The surface this antibody Fv covers on its target, a lipoprotein from Bacteroidota, is a patchwork of strands, loops and helical turns, with aromatic, aliphatic and acidic side chains lying close together.

Target sequence: MNNINKTIMFFLSFVLFSCNENLSLNEKDVIKYDYLKPFLISNKTDFEGKHNIDTEDFEFSYEVVNTKRVLNEIDEKAKRESWHKRNLNTNTISYSKEIEIFKSELSLVVVNIKILENDNRIYFEIK

Starting Fv: VH: QVQLKESGPGLVAPSQSLSITCTVSGLSILFVSFNWVRQPPGKGLEWLGMIVRVGITVYNSTLKSRLSISKDNSKSQIFLKMNSLQTIDDARYYCVRLIMSEPKHSYWGQGTLVTVSA VL: QAVVTQESALTTSPGETVTLTCRSSTGAVAETNKANWVQEKPDHLFTGLIGATSNRFPGVPARFSGSLIGDKAALTITGAQTEDEAIYFCALRINKLVVFGGGTKLTVL

The predicted pose of the binder on its target:
Amino acid sequence: MNNINKTIMFFLSFVLFSCNENLSLNEKDVIKYDYLKPFLISNKTDFEGKHNIDTEDFEFSYEVVNTKRVLNEIDEKAKRESWHKRNLNTNTISYSKEIEIFKSELSLVVVNIKILENDNRIYFEIK
Amino acid sequence: QVQLKESGPGLVAPSQSLSITCTVSGLSILFVSFNWVRQPPGKGLEWLGMIVRVGITVYNSTLKSRLSISKDNSKSQIFLKMNSLQTIDDARYYCVRLIMSEPKHSYWGQGTLVTVSA
Amino acid sequence: QAVVTQESALTTSPGETVTLTCRSSTGAVAETNKANWVQEKPDHLFTGLIGATSNRFPGVPARFSGSLIGDKAALTITGAQTEDEAIYFCALRINKLVVFGGGTKLTVL
Repeated sequence: MNNINKTIMFFLSFVLFSCNENLSLNEKDVIKYDYLKPFLISNKTDFEGKHNIDTEDFEFSYEVVNTKRVLNEIDEKAKRESWHKRNLNTNTISYSKEIEIFKSELSLVVVNIKILENDNRIYFEIK
Repeated sequence: QVQLKESGPGLVAPSQSLSITCTVSGLSILFVSFNWVRQPPGKGLEWLGMIVRVGITVYNSTLKSRLSISKDNSKSQIFLKMNSLQTIDDARYYCVRLIMSEPKHSYWGQGTLVTVSA
Repeated sequence: QAVVTQESALTTSPGETVTLTCRSSTGAVAETNKANWVQEKPDHLFTGLIGATSNRFPGVPARFSGSLIGDKAALTITGAQTEDEAIYFCALRINKLVVFGGGTKLTVL
């Protein structure tokens, strides 16, 4: 599969947002979620994000100098915060955690991480 | 049990500002979005705007210049401010969990009546 | 500004099937408009019925169904009951905004 086909499959498989359903998302909007802090590393640039106004899902991405090192840092922090990791494929890692949102009620939060070949940008989908 | 309860001033003088507080119980406002809707006496529903779970707001385009929606996650409260009220703003104001996607529970508050008069 | 149009009033009888429609001034109603149906009963009692065109909310009776018919969103009540006498609003996502229709007063005689 060439780079164009990988890019098309990435956008189709991650989240299919129509233009009228997306809101621009800044890092300030995400950082107030303490449980997401493992995924918001300090040495990052060019944060971009989108929020789907109907599904409550949102996504963000940022650039890093060394993707392998940052992914290891994320993994160490997520493990310390009791996130459960699954490798879905060579380009996709899934983290999940149950968080109590109401008396005796748990909500499963899922963070999917995707990396494209020859790309210094890490992509996150929050479900 | 989820409850949405609006608390507002009841009576507002012309040209003054309206502030309504929606207190949410049984559901964390950190994870979900909320809408403000009003119903003028004897008329249909008008969507005022919404606040998504991360705090970004979207407003009715004709009212945008007079509206401000905000929230305080720690208090489980959502706020509506509206400036420069006139008698055309007479309505029952509702805080709503309006579901436009996925099969989830939709919730409506009982609403709070606001009357603009001298 | 987009306008969402509904029948102003409809009359049906217990046991009959009735369909309410919801039209957009911006074009054919599609799945991307996320048609939503809300019931209003006396003393300002609002109940969500349908979201995302056809998804019945938990606790809503099975006689209520949502669909797209031609260019419109539709709410169908199969076997109407006297307690279904109410005002029914549709709401559409149009761009980033939510637009309510004018509401349909359903009378069940």

Every structure and outcome here comes from a prediction model, and nothing was measured in a binding experiment. Binder residues are marked VH or VL, all others belong to the target, and numbering runs sequentially along each chain. Each variant is built on and compared with the baseline, the best design so far.

## VH Val58 to Thr

VH Val58 rests against target Leu23. What happens when threonine swaps one of its methyl groups for a hydroxyl?

Prediction: Computed binding is about the same, and the baseline stays. Threonine still meets Leu23, probably because it is shaped so much like valine.

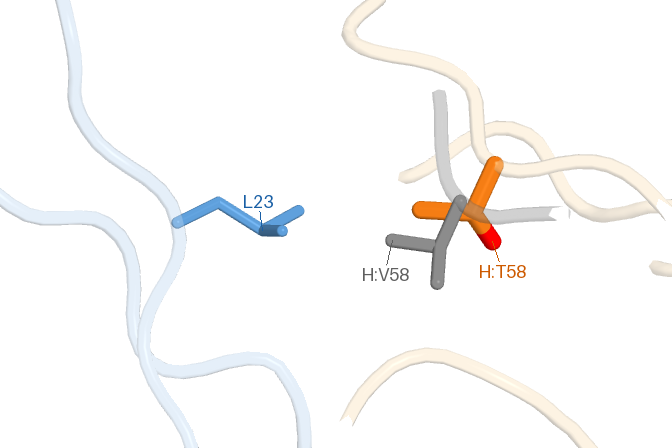
VH Val58 to Thr beside Leu23, with the old side chain gray, the new one orange and target residues blue. In every panel, a dashed line is a polar contact in that particular model; the description keeps to bonds found in a majority of the models.

## VH Arg53 to Gly

VH Arg53 hydrogen bonds to Tyr33, Tyr35 and the Glu56 backbone, and lies against His51 and Phe58. How does glycine compare?

Prediction: The variant is a poorer predicted binder and is dropped. Of those contacts, only the bond from its backbone to Tyr33 survives, suggesting that the long side chain does useful work.

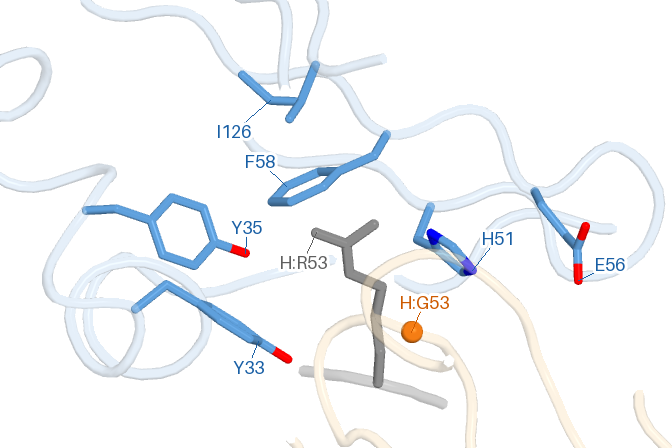
VH Arg53 to Gly among target Tyr33, Tyr35, His51, Glu56 and Phe58.

## VH Val52 to Ser

VH Val52 sits against Leu23 and His51. Does a small polar residue suit this spot?

Prediction: Computed binding goes down, so valine stays. Serine hydrogen bonds to His51, but both it and VH Val58 lose touch with Leu23. New bonds here and elsewhere apparently fail to repay the lost packing.

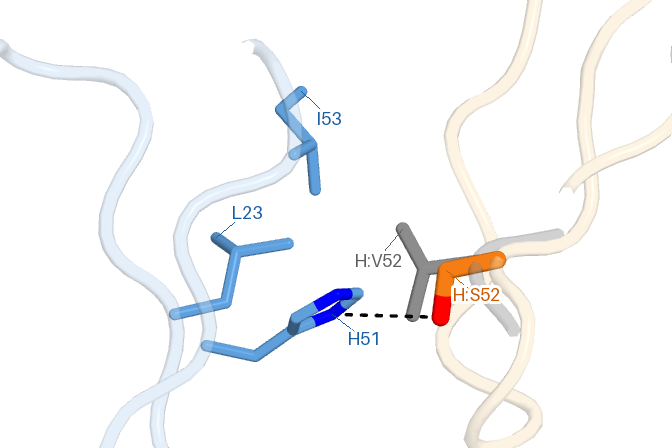
VH Val52 to Ser near target Leu23, His51 and Ile53.

## VH Gly26 to Ile

VH Gly26 only grazes Phe102. What does a branched hydrophobic side chain do here?

Prediction: The variant ties with the baseline in silico and is not kept. Isoleucine does settle against Phe102, so an added contact need not bring a predicted gain.

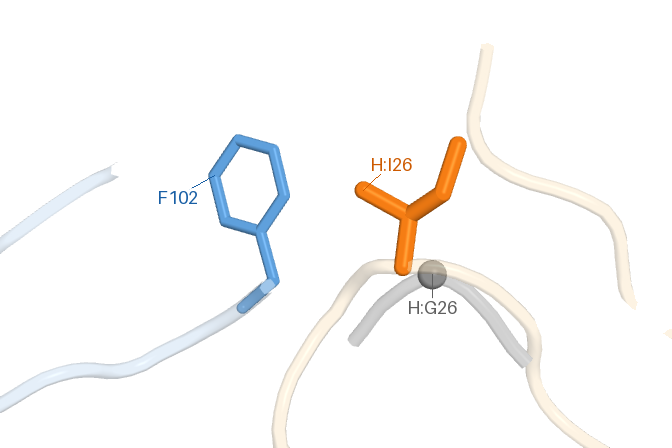
VH Gly26 to Ile beside target Phe102.

## VH Phe31 to Met

VH Phe31 touches Tyr35, Ile101 and Val109. Can flexible methionine stand in for the ring?

Prediction: Computed binding holds level, and the baseline stands. Methionine meets Ser107 and Val109 while VH Leu30 picks up Ile101, which may amount to an even trade.

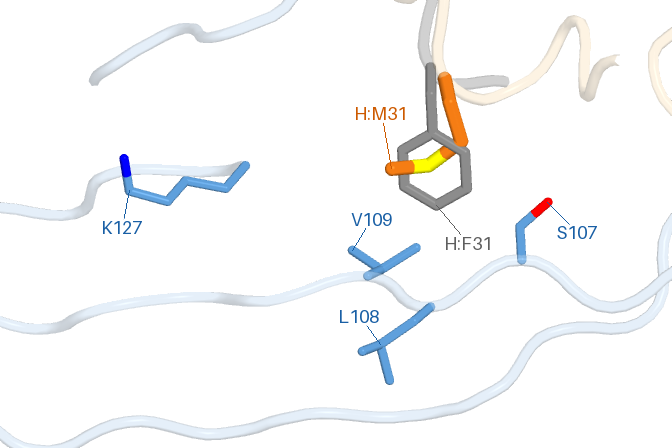
VH Phe31 to Met near target Ser107 and Val109, with the old binder laid onto the new pose.

## VH Val54 to Phe

VH Val54 sits in a pocket formed by Leu25, Asp29, Tyr33, His51 and Phe58. How does a larger, aromatic residue fare?

Prediction: This variant outperforms the baseline in silico and replaces it. Phenylalanine touches the same residues, and probably fills the space among their rings and aliphatic groups more fully.

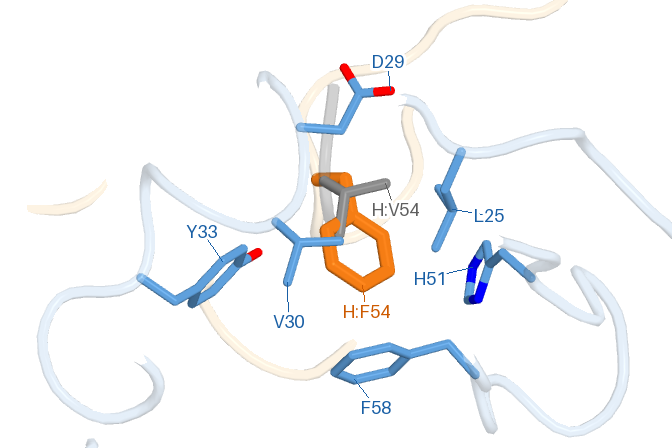
VH Val54 to Phe among target Leu25, Asp29, Val30, Tyr33, His51 and Phe58.

## Changes at VH 31, 54, 100 and VL 32

VH Phe31 contacts Tyr35 and Ile101, VH Phe54 occupies the pocket, VH Met100 leans on Asp54, and VL Thr32 skims Asn20 and Glu21. What follows from VH Phe31 to Leu, VH Phe54 to Tyr, VH Met100 to Gly and VL Thr32 to Tyr?

Prediction: Computed binding falls sharply, and the set is discarded. The complex cannot be modelled reliably, so contacts offer no explanation and no single change can be blamed.

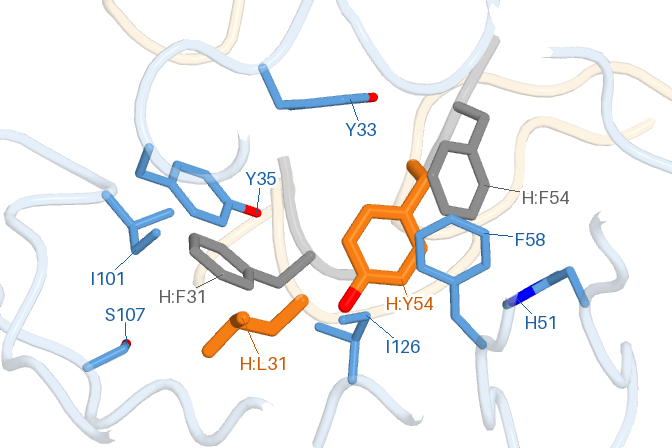
VH Phe54 to Tyr and VH Phe31 to Leu near target Tyr33, Tyr35, His51, Phe58 and Ile101.

## VH Phe54 to Gly

VH Phe54 contacts Leu25, Asp29, Tyr33, His51 and Phe58. What if the side chain is removed?

Prediction: The result is a far poorer predicted binder, and phenylalanine stays. Glycine only brushes the pocket and reaches neither Leu25 nor Phe58, presumably leaving a hydrophobic hollow unfilled.

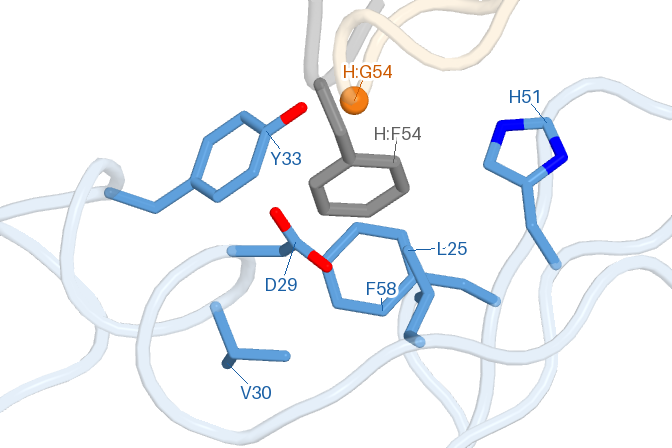
VH Phe54 to Gly among target Leu25, Asp29, Tyr33, His51 and Phe58.

## VH Phe31 to Glu and VH Ser101 to His

VH Phe31 lies on Tyr35 and Ile101, while VH Ser101 touches Asp54 and Thr55 and bonds to the Asp54 backbone. How do glutamate and histidine compare?

Prediction: Computed binding is essentially unchanged, and neither is kept. Histidine reproduces serine's contacts. Glutamate adds Tyr33 and a hydrogen bond to Tyr35, but VH Ser33 loses a bond to Glu56, so the effects may cancel.

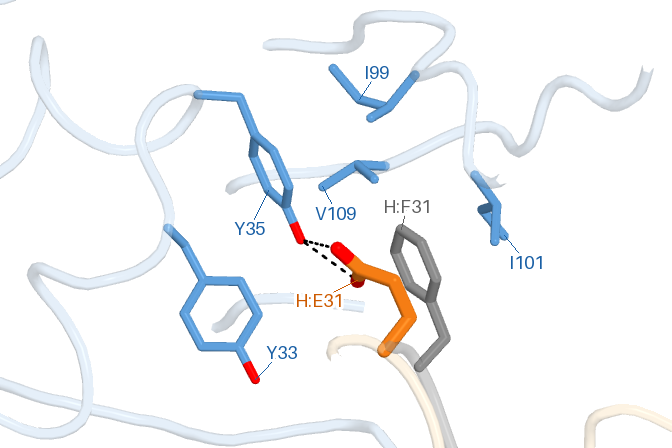
VH Phe31 to Glu near target Tyr33, Tyr35 and Ile101.

## VL Asn33 to Gln

VL Asn33 makes glancing contact with Asn20. Does lengthening it by one carbon matter?

Prediction: The change is predicted to improve binding and joins the baseline. Glutamine's contact with Asn20 is just as faint, leaving the gain unexplained.

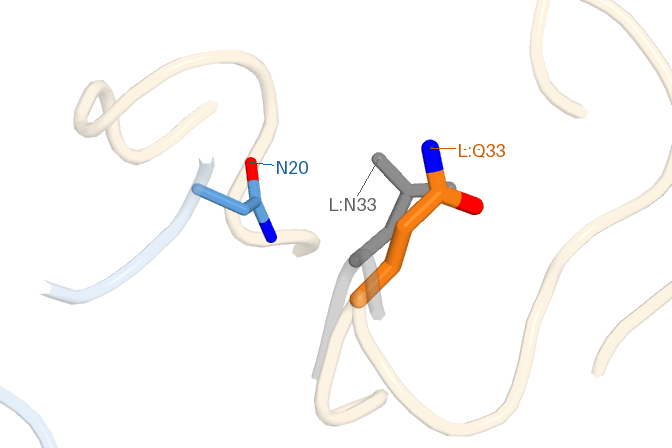
VL Asn33 to Gln beside target Asn20.

## Changes at VH 27, 30, 101 and VL 93

VH Leu27 grazes Phe102, VH Leu30 lies on Tyr33, and VH Ser101 touches Asp54. VL Arg93 contacts Asn20 and Ile53 and forms a salt bridge with Asp54. What comes of VH Leu27 to Ile, VH Leu30 to Val, VH Ser101 to Asn and VL Arg93 to Lys?

Prediction: The variant underperforms badly in silico and is dropped. No trustworthy pose emerges, so the cause is unknown, although each change looks conservative on paper.

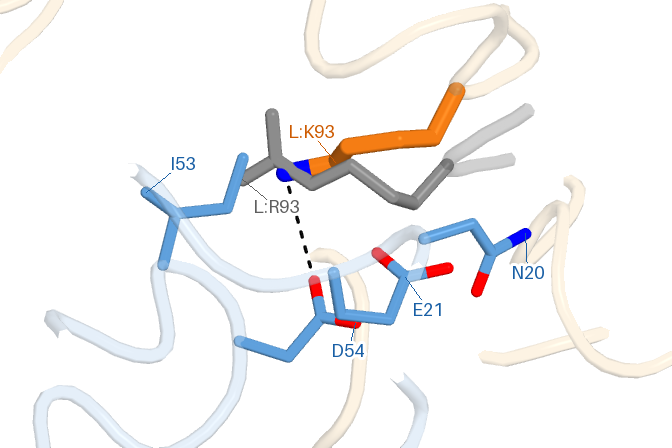
VL Arg93 to Lys near target Asn20, Glu21, Ile53 and Asp54.

## VH Arg53 to Gly beside VH Phe54

In the current baseline, VH Arg53 bonds to Tyr33 and Tyr35 and presses against Tyr33 and His51. How does glycine fare in this setting?

Prediction: It is again predicted to impair binding, and arginine stays. Glycine hardly reaches Tyr33 and Phe58, and the lost bonds to the tyrosines are a likely cost.

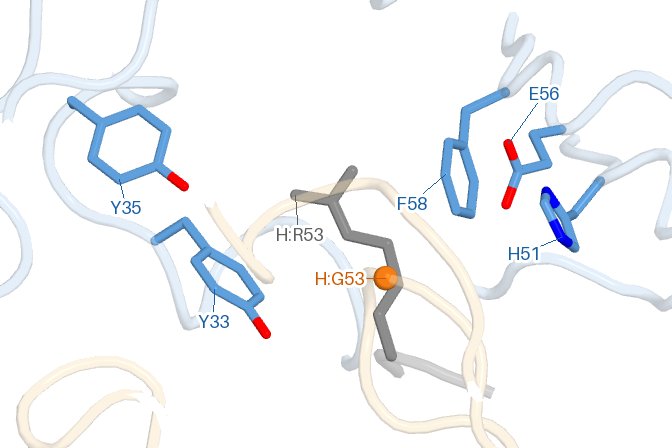
VH Arg53 to Gly with target Tyr33, Tyr35, His51 and Phe58.

## VH Glu102 to Asn

VH Glu102 just brushes Thr55. What does removing its charge do?

Prediction: Computed binding hardly moves, and the baseline is retained. Asparagine makes no lasting contact with the target, consistent with a peripheral position.

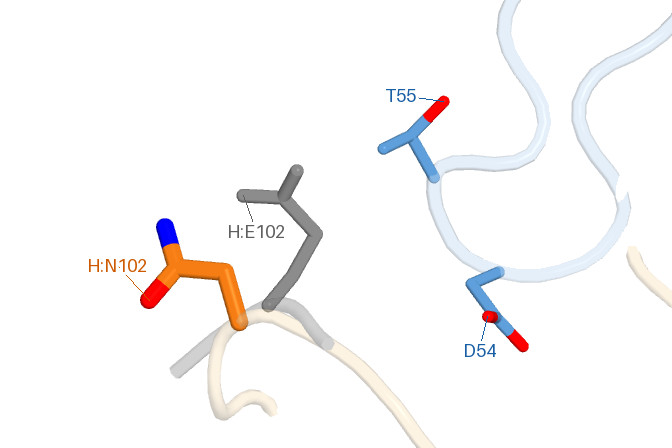
VH Glu102 to Asn near target Asp54 and Thr55.

## VH Phe31 to Tyr and VH Ser101 to Val

VH Phe31 rests on Tyr35 and Ile101, and VH Ser101 on Asp54. What if the first gains a hydroxyl and the second turns hydrophobic?

Prediction: The pair makes a better predicted binder and is carried forward. Tyrosine adds Tyr33 to its contacts, valine adds Thr55, and VL Lys34 forms a salt bridge with Glu21. Broader packing may be the reason, but neither change can be credited alone.

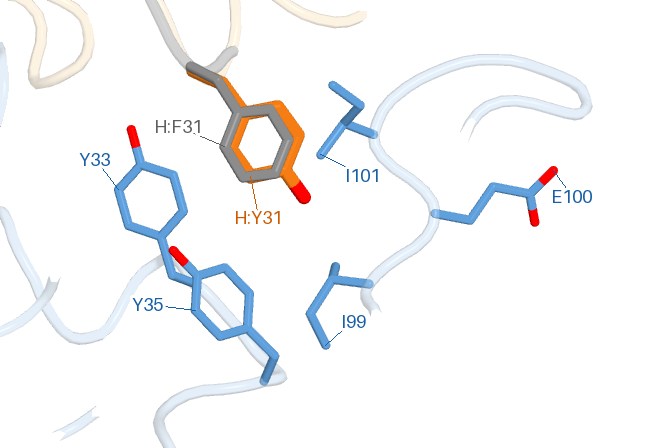
VH Phe31 to Tyr among target Tyr33, Tyr35, Ile99 and Ile101.

## Changes at VH 30, 31, 97 and VL 96

VH Leu30 touches Tyr33, and VH Tyr31 spans Tyr33, Tyr35 and Ile101. VH Arg97 pairs with Glu56, while VL Lys96 contacts Asn20, Leu23 and Ile53. What is the effect of VH Leu30 to Phe, VH Tyr31 to Asn, VH Arg97 to Lys and VL Lys96 to Tyr?

Prediction: Computed binding goes down steeply, and none is kept. VH Phe30 gains Tyr35 and Ile101, VH Lys97 keeps the salt bridge, and VL Tyr96 lies along Glu21, Asn22 and Leu23. However, VH Asn31 scarcely meets the target and VL Lys34 loses Glu21. Either loss could contribute, though the changes cannot be separated.

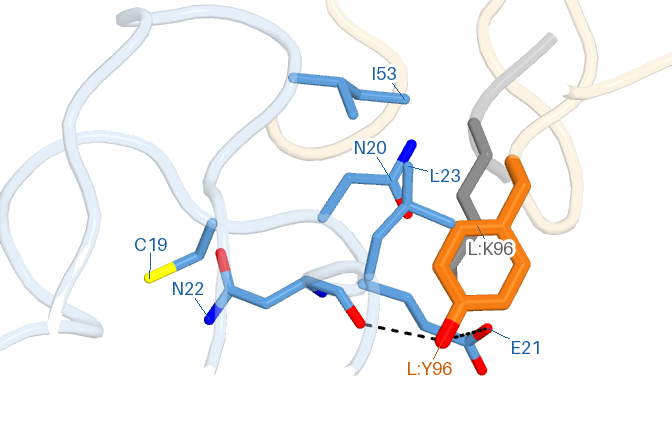
VL Lys96 to Tyr near target Asn20, Glu21, Asn22, Leu23 and Ile53.

## VH Phe54 to Val

VH Phe54 now reaches Val30 as well as the rest of its pocket. How does the original valine perform here?

Prediction: The reversal underperforms in silico, so phenylalanine remains. Valine keeps the other pocket contacts but misses Val30, and VH Arg53 loses its bond to Tyr35. The predicted order of phenylalanine, then valine, then glycine suggests that filling this space matters.

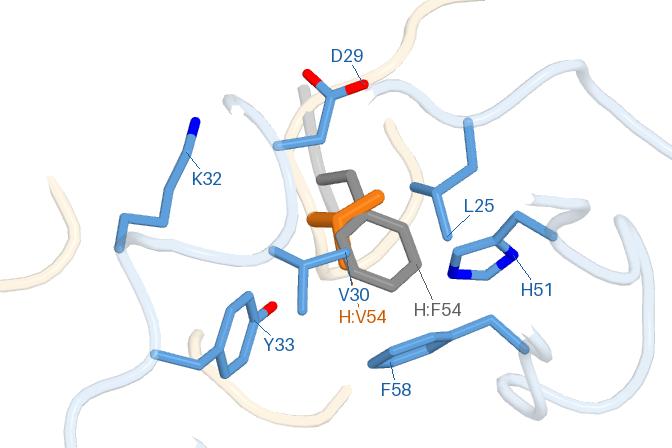
VH Phe54 to Val among target Leu25, Val30, Tyr33, His51 and Phe58.

## Changes at VH 30, 99, 102 and VL 32

VH Leu30 lies on Tyr33, VH Ile99 and VH Glu102 have no stable target contact, and VL Thr32 skims Asn20 and Glu21. What results from VH Leu30 to Lys, VH Ile99 to Val, VH Glu102 to Pro and VL Thr32 to Gly?

Prediction: Computed binding goes up, and all four enter the baseline. VH Lys30 keeps the Tyr33 contacts, and the VL Gly32 backbone bonds to Asn20. VH Val99 and VH Pro102 stay off the target, yet VH Lys104 now engages Thr55 and Glu56, and VH Tyr107 meets Phe102. The third VH binding loop may have been reshaped, though the credit belongs to the set.

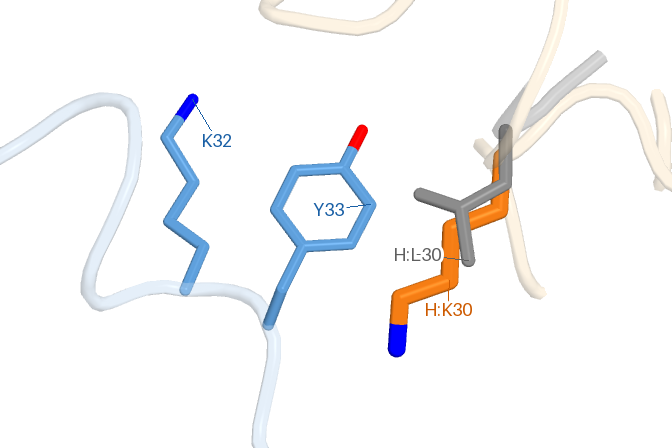
VH Leu30 to Lys beside target Lys32 and Tyr33.

## What this target wants

That last variant is the best overall, and a far better predicted binder than the starting Fv.

Final Fv: VH: QVQLKESGPGLVAPSQSLSITCTVSGLSIKYVSFNWVRQPPGKGLEWLGMIVRFGITVYNSTLKSRLSISKDNSKSQIFLKMNSLQTIDDARYYCVRLVMVPPKHSYWGQGTLVTVSA VL: QAVVTQESALTTSPGETVTLTCRSSTGAVAEGQKANWVQEKPDHLFTGLIGATSNRFPGVPARFSGSLIGDKAALTITGAQTEDEAIYFCALRINKLVVFGGGTKLTVL

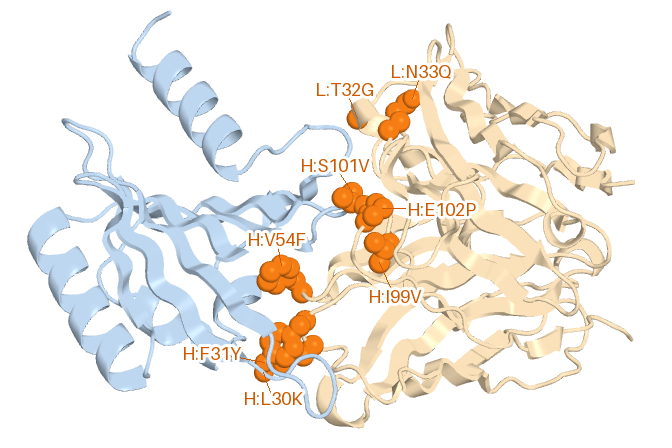
The final complex, with the target pale blue, the binder pale orange and side chains that differ from the start as orange spheres.

The clearest preferences lie in the second VH binding loop. The predictions favor phenylalanine at VH 54 to fill the pocket lined by Leu25, Val30, Tyr33, His51 and Phe58. They also favor arginine at VH 53, reaching Tyr33 and Tyr35, and nonpolar valine at VH 52, against Leu23 and His51.

Around this core, the best model answers target Glu21, Asp54 and Glu56 with positive charges from VH Arg97, VH Lys104, VL Lys34 and VL Arg93, although none was tested alone. It places tyrosine at VH 31 against Tyr33, Tyr35, Ile99 and Ile101, but methionine matches phenylalanine there, so a ring may not be essential. VH 26, 58 and 102 tolerate the single changes tried.

The predictions argue against shrinking VH 53 or 54, trading the packing at VH 52 for a hydrogen bond, or assuming that several conservative changes will be harmless together.